Designing a minibinder against a putative pre-16S rRNA nuclease

The target was a putative pre-16S rRNA nuclease from an Acidobacteriota bacterium.

Target sequence: MSRVMALDYGTKAMGVAVSDELRLTARPLTTLRRQKLSDAQVAAHVVELITEYEVALLLVGLPLNMDGTRGAAVAKVERFVAHLQAHADVPIQMPIQMIDERLTSREADARLREQGADARERKAKSDEYAALILLEDFLAGVA

Starting binder sequence: PESLLREALRIYRDWLAAYRIGRPPSGGEMPPAPPDLAALSDDELRLYLQFLWVWHEETGDERAARQRRRTKDVFLAR

Structure prediction before any mutation:
Amino acid sequence: MSRVMALDYGTKAMGVAVSDELRLTARPLTTLRRQKLSDAQVAAHVVELITEYEVALLLVGLPLNMDGTRGAAVAKVERFVAHLQAHADVPIQMPIQMIDERLTSREADARLREQGADARERKAKSDEYAALILLEDFLAGVA
Amino acid sequence: PESLLREALRIYRDWLAAYRIGRPPSGGEMPPAPPDLAALSDDELRLYLQFLWVWHEETGDERAARQRRRTKDVFLAR
Repeated sequence: MSRVMALDYGTKAMGVAVSDELRLTARPLTTLRRQKLSDAQVAAHVVELITEYEVALLLVGLPLNMDGTRGAAVAKVERFVAHLQAHADVPIQMPIQMIDERLTSREADARLREQGADARERKAKSDEYAALILLEDFLAGVA
Repeated sequence: PESLLREALRIYRDWLAAYRIGRPPSGGEMPPAPPDLAALSDDELRLYLQFLWVWHEETGDERAARQRRRTKDVFLAR
């Protein structure tokens, strides 16, 4: 059994978390900042991480509107995933699973506030932590 | 022994919470191991595994890598 990786996609920054090879626990890994990079260039960085950690399953947060409908944020995520799937070095047999993140994003912010993070700290770390919660919930069987 | 176990778990939890917001405690001593790994619940073992992994990645402390392998063996034996 190999690692699971979770992405919290954002147009300015993307949070990344990764599991251990036995899928017992997870850690925050990094924030990939967009700056002036295209989706294809950011996808290439994600593929480098997938290769480095020998990822066998990729989770991507699906930013549905709170009423459950698909909005512009979902379209952006789906375009990014298409760039990943088109990349030559993406493992052909690695499934990509879209995960409803409506409650996970609220929970991430609440947990950071409980841990004493101020608004600046939440902004700086929320993407990695949202990715971590998404992955931890998946590993616990609640995602 | 039970109070030592709870204190160890609190230290790992607090360290990980601080790490997540960019405020990990400075100062280089690895926190002590729980006195009895077999007494930990599955969730407590996962917390310790997460702590050891992040500690090793952030500090390079190979004692954490060795302890992580030992702790995985305890988990897998269940």

Nothing was measured in the laboratory; every structure and every effect on binding was computed.

Round 1 set R23N against the starting design, the first incumbent, and predicted binding favored the incumbent. Arg23, in a binder loop, had formed a salt bridge with target Glu121 and a hydrogen bond to the backbone of target Gly116. The variant could not be placed reliably, perhaps because asparagine lacks arginine's charge and reach.

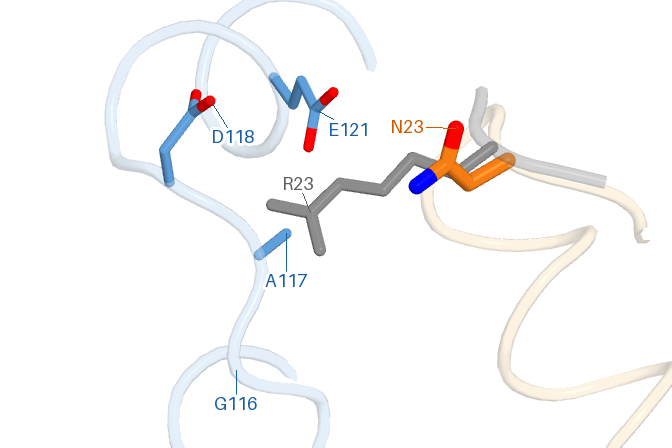
R23N beside target Gly116 and Glu121, with the old side chain gray, the new one orange and target residues blue. In every panel, a dashed line is a polar contact in that particular model; the description keeps to bonds found in a majority of the models.

In round 2, Y19Q+L76Y was predicted to render the binder less potent at binding. Tyr19 in binder helix 1 had hydrogen-bonded to target Arg27, while Leu76 in helix 3 had rested against target Leu22. The new complex was too uncertain to interpret, and neither substitution could be blamed alone.

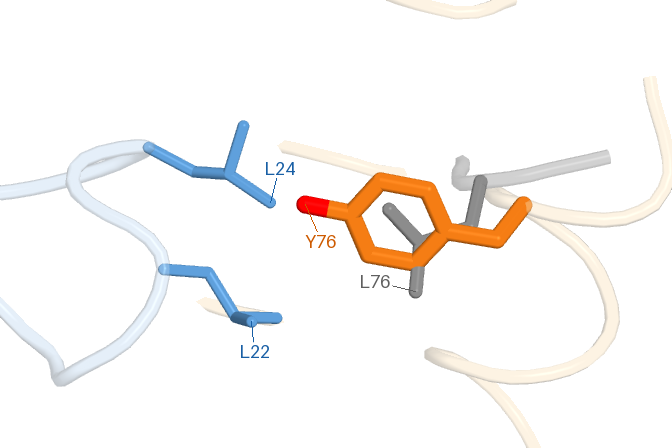
L76Y near target Leu22 and Leu24.

Round 3 tried Q50R, which was modelled as a probably worse binder. Gln50 in binder helix 2 had lain against target Thr25 and hydrogen-bonded to the target's Glu136 and Ala26 backbone. Arginine might in principle pair with that glutamate, but no dependable arrangement emerged, suggesting that glutamine's size and amide fitted better.

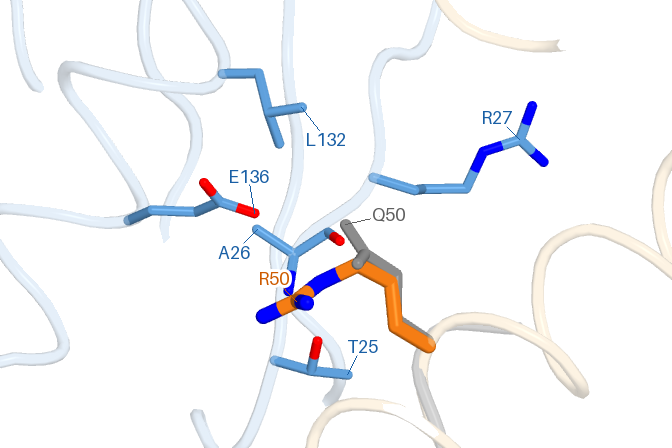
Q50R, overlaid on the earlier design's pose, with target Thr25, Ala26 and Glu136.

With F75Q, in round 4, the binder was expected to bind less avidly. Phe75 in binder helix 3 had made a hydrophobic contact with target Leu24. A polar amide is plausibly a poorer partner for leucine, although the glutamine's position remained unresolved.

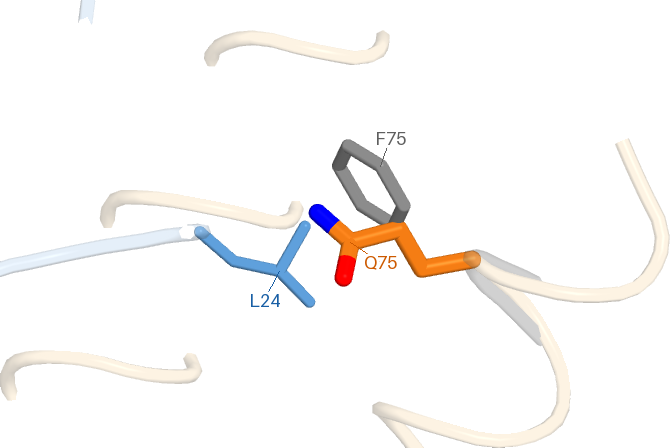
F75Q, overlaid on the earlier design's pose, beside target Leu24.

Round 5 compared R23F with the incumbent, and the incumbent held the predicted advantage. The variant had no well-defined binding mode. Phenylalanine is large, but its ring can reproduce neither the salt bridge to target Glu121 nor the hydrogen bond to target Gly116, so bulk alone seemed insufficient.

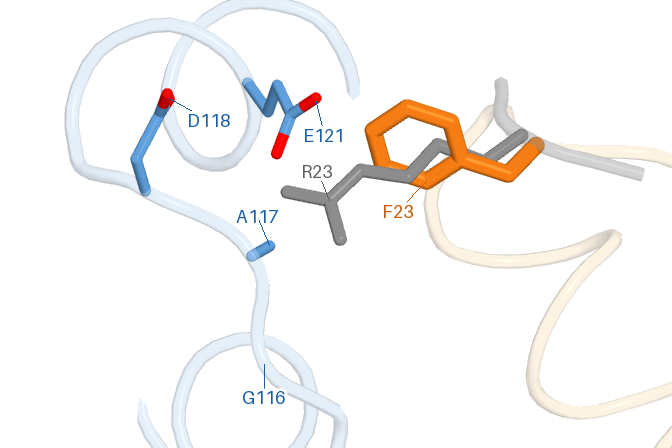
R23F near target Gly116, Ala117 and Glu121.

In round 6, R23V left the binder less potent in computed binding, and its placement was uncertain. Short, branched and nonpolar, the valine side chain presumably had nothing to offer arginine's two polar partners on the target.

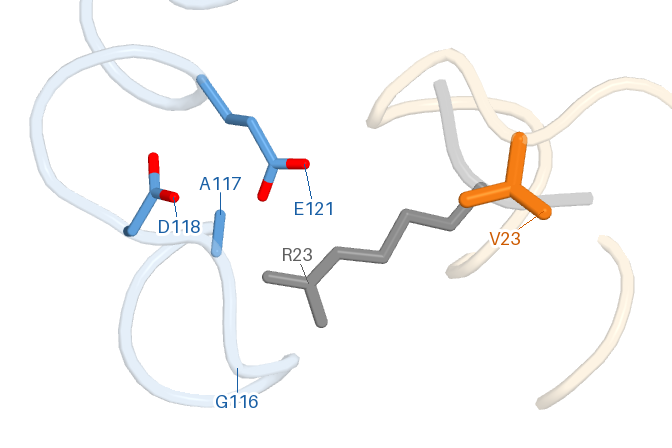
R23V near target Gly116, Asp118 and Glu121.

Round 7 introduced R23T, probably a worse binder according to the prediction. Threonine supplied a hydroxyl, yet no trustworthy complex resulted. Polar and nonpolar replacements had fared alike, suggesting that binder position 23 needed a long, positive side chain to reach target Glu121.

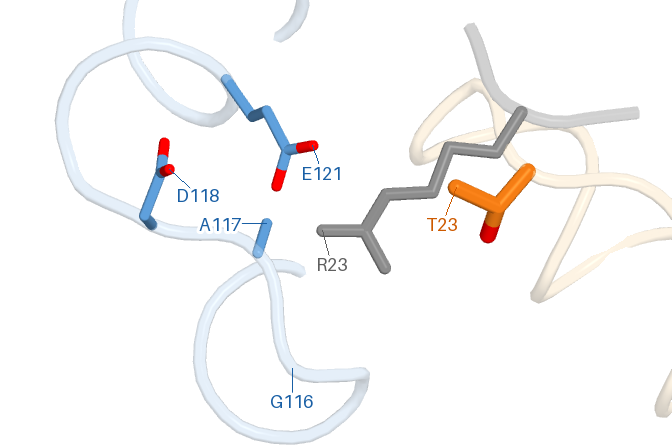
R23T beside target Gly116 and Glu121.

With Y19I+Q50V, in round 8, less avid binding was predicted. Both substitutions removed hydrogen-bonding groups, one directed at target Arg27 and the other at target Ala26 and Glu136. Aliphatic side chains cannot replace such bonds, but the geometry was uncertain and the two effects could not be separated.

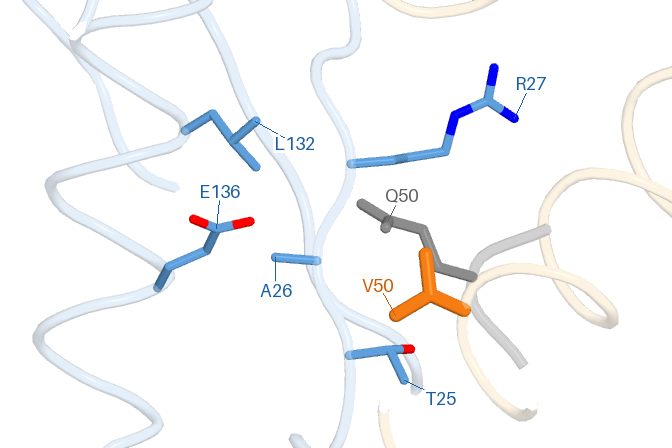
Q50V among target Thr25, Ala26 and Glu136.

Round 9 set K72E against the incumbent and gave the variant a large predicted advantage. Lys72 in binder helix 3 had formed a salt bridge with target Glu21. Glu72 instead lay against target Leu22 and Leu24, close to the like charge of target Asp20. Binder Leu49 and Leu76 gained contacts with target Thr25 and Leu24, respectively, while binder Gln50 and Glu57 lost their packing against target Thr25 and Arg27. Better coverage of the leucines may have helped, but the contacts did not readily explain so large a gain. K72E was carried forward.

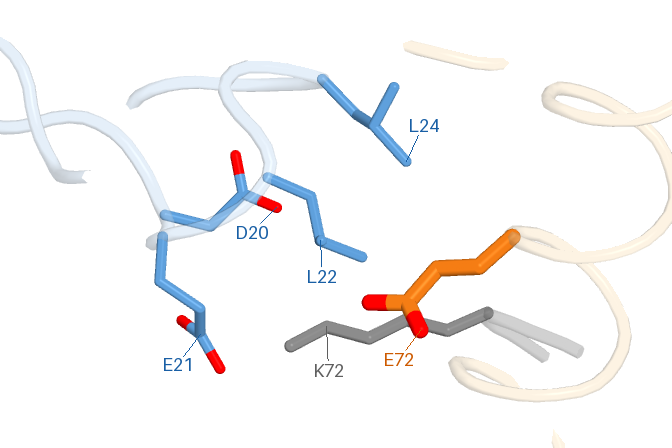
K72E with target Asp20, Glu21, Leu22 and Leu24.

In round 10, I21Y+R46M was predicted to make binding far less potent. Ile21 in binder helix 1 had only grazed the target around Ala117 and Glu121. Arg46 in binder helix 2 had packed against target Leu24 and hydrogen-bonded to its backbone, while its own backbone bonded to target Thr25. No reliable complex was obtained. Crowding by tyrosine or the loss of arginine's hydrogen-bond donors could have been responsible.

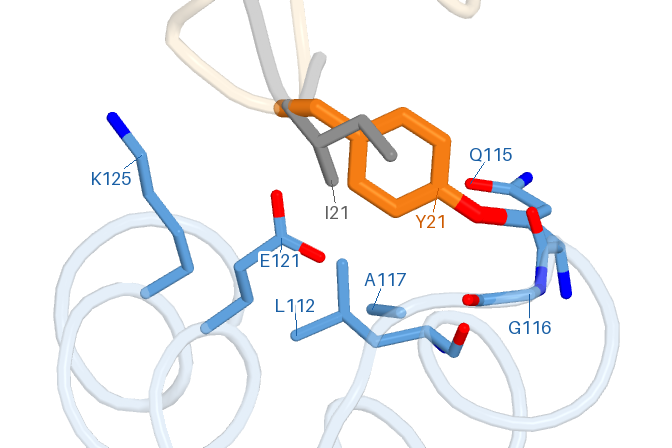
I21Y among target Leu112, Ala117, Glu121 and Lys125.

Round 11 tested Y19D+E57A, modelled as a probably poorer binder. Binder Asp19 lost tyrosine's hydrogen bond to target Arg27 and found no stable partner, whereas position 57 in helix 2 merely brushed that arginine before and after. Packing also shifted around target Leu22, Leu24 and Thr25. Aspartate may have been too short to exploit its complementary charge, though its effect was not isolated.

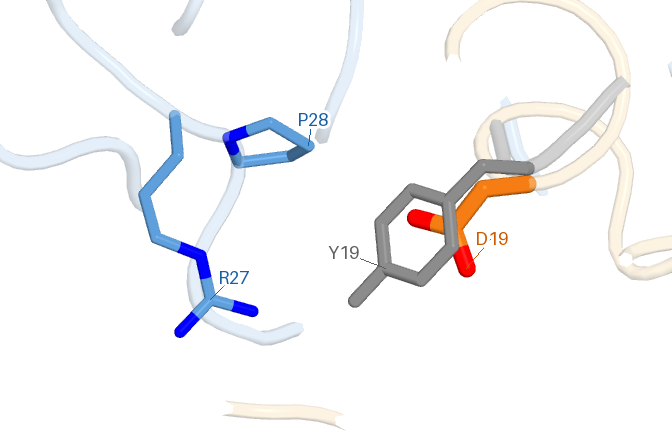
Y19D near target Arg27 and Pro28.

With R20Y, in round 12, the binder was expected to bind more avidly. Arg20 in binder helix 1 had leaned on target Tyr129. Tyr20 kept that contact, added target Arg27 and Pro28, and hydrogen-bonded through its backbone to target Lys125. A neutral ring probably suited this proline and its positive neighbor better than another arginine did. Although the hydrogen bonds from binder Tyr19 to target Arg27 and binder Gln50 to target Glu136 disappeared, R20Y joined K72E in the incumbent.

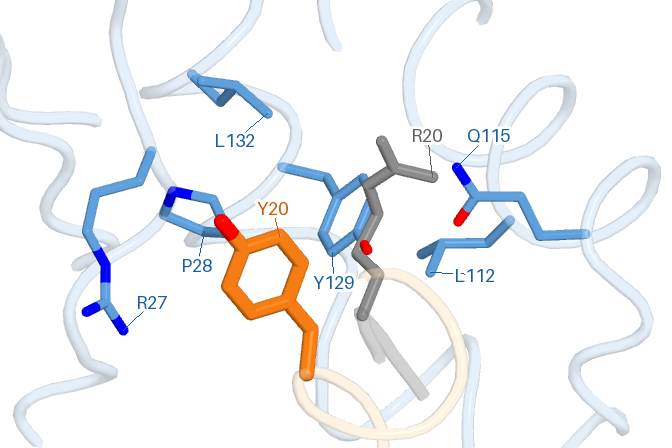
R20Y with target Arg27, Pro28 and Tyr129.

Round 13 compared W53Y with the new incumbent, which had a large advantage in predicted binding. Trp53 in binder helix 2 had spanned target Val18, Ser19, Asp20, Thr25, Ala26 and Arg27. Tyrosine retained only the contact with Arg27, and binder Tyr20 lost its bond to target Lys125. The smaller ring apparently could not cover the strands and adjoining loop as the broad indole had.

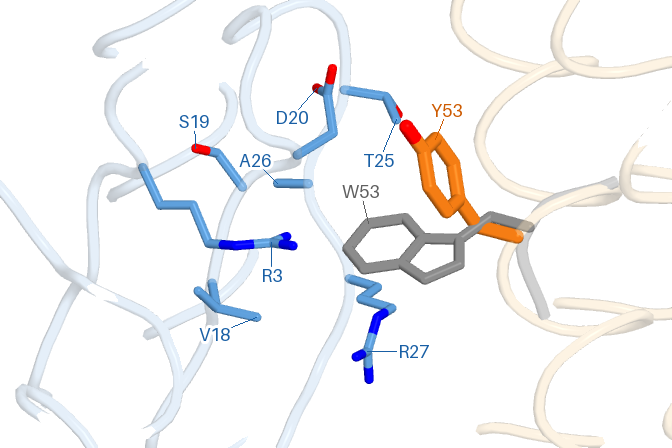
W53Y beside target Val18 to Asp20 and Thr25 to Arg27.

In round 14, Y19D+E72R rendered the binder far less potent in modelled binding. Binder position 19 only skimmed target Arg27 with either side chain. Binder Arg72 kept glutamate's contact with target Leu22 but lost Leu24. Binder Leu49 also left that leucine, and binder Arg46 lost its hydrogen bonds to target Leu24 and Thr25. A loosened hold on this loop was a plausible cause, consistent with round 9, but Y19D may have contributed.

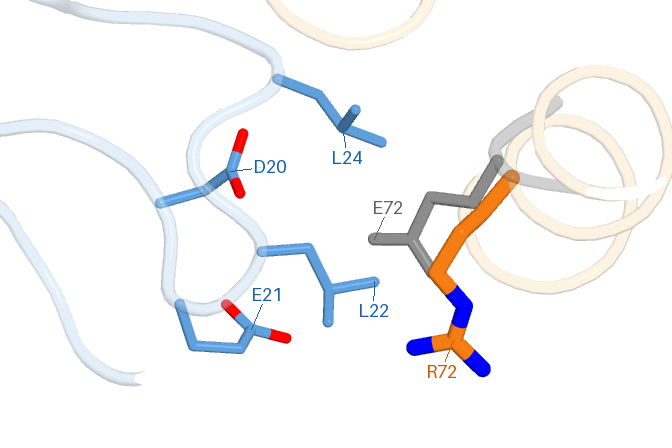
E72R near target Asp20, Leu22 and Leu24.

Round 15 examined Y20N+R68E, for which the prediction was probably weaker binding. Binder Asn20 still touched target Pro28 and Tyr129 but lost Arg27 and Lys125. In binder helix 3, Glu68 gave up arginine's salt bridge with target Glu21 and made no lasting contact. Losses at either site could have outweighed the restored hydrogen bond between binder Tyr19 and target Arg27.

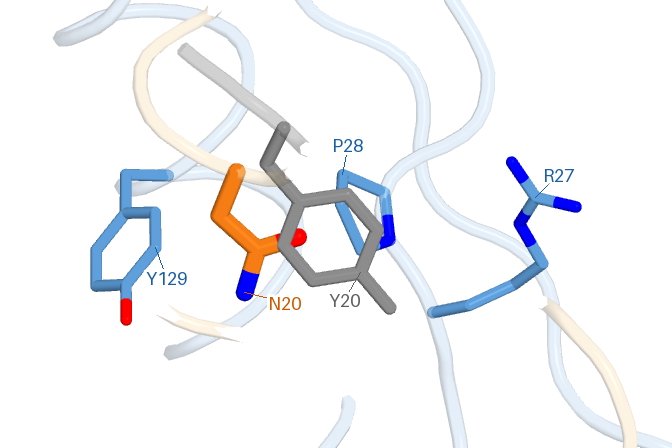
Y20N with target Arg27, Pro28 and Tyr129.

With A17N+I21L, in round 16, more avid binding was predicted. Both positions lay in binder helix 1. Asn17 preserved alanine's contact with target Gln115 and added a hydrogen bond to it. Leu21 settled against target Ala117 and Glu121, where isoleucine had made only glancing contacts, while binder Glu72 lost touch with target Leu24. The new amide, leucine's different branching or both may have improved the fit, and the pair was carried forward.

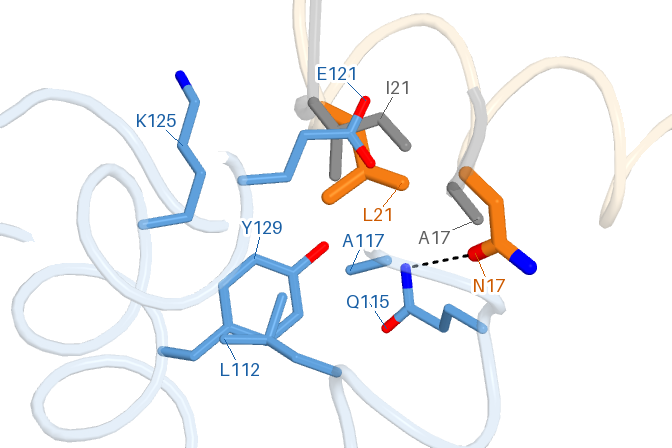
A17N+I21L with target Gln115, Ala117 and Glu121.

Round 17 set F75T against the incumbent, and predicted binding was roughly a tie. Binder Thr75 still contacted target Leu24, as binder Glu72 and Leu76 now did, and binder Leu49 reached target Thr25, but binder Arg46 lost its hydrogen bond to the target backbone. Threonine's methyl group may have preserved packing that glutamine could not. The incumbent was retained.

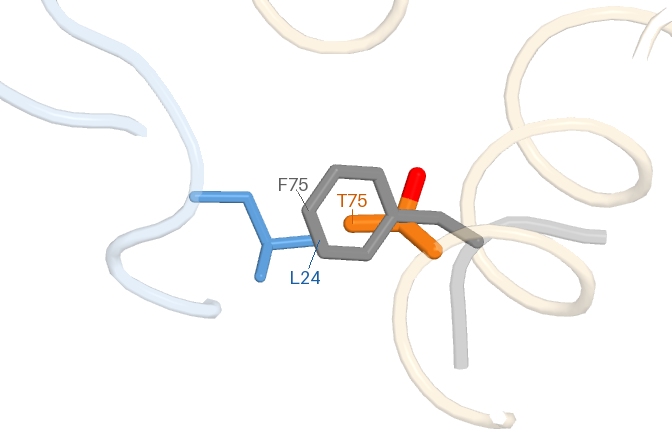
F75T beside target Leu24.

The best design overall carried A17N+R20Y+I21L+K72E. It was predicted to bind far better than the starting design, and its interface was modelled with confidence.

Final binder sequence: PESLLREALRIYRDWLNAYYLGRPPSGGEMPPAPPDLAALSDDELRLYLQFLWVWHEETGDERAARQRRRTEDVFLAR

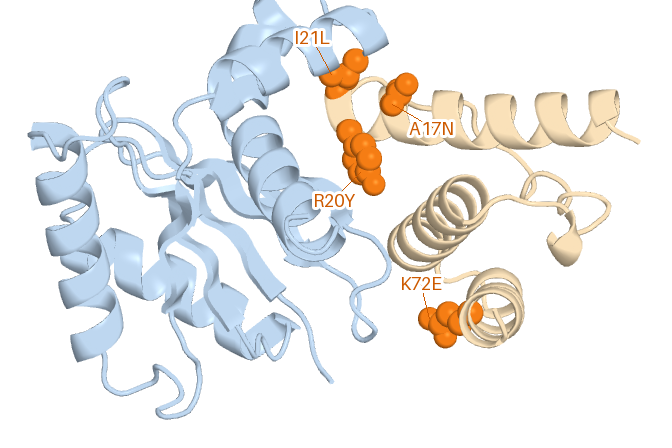
The final complex, with the target pale blue, the binder pale orange and side chains that differ from the start shown as orange spheres.

The predictions favored a broad tryptophan at binder position 53 across the target strands, a tyrosine at 20 against target Arg27 and Pro28, and a long, positive arginine at 23 reaching target Glu121. Binder Asn17 and Leu21 were favored as a pair, supplying a hydrogen bond and nonpolar packing. Along target residues Asp20 to Ala26, the preferred binder kept the amide of Gln50 and, despite the nearby acids, carried Glu72. It also retained Arg46 and Arg68 for polar contacts, although neither was tested alone, while position 75 accepted phenylalanine or threonine against target Leu24.

The predictions argued against neutral replacements at binder position 23, a smaller ring at 53, arginine at 50, glutamine at 75 and a positive side chain at 72. Replacing binder Tyr19 always accompanied weaker predicted binding, but only ever in combination with another substitution.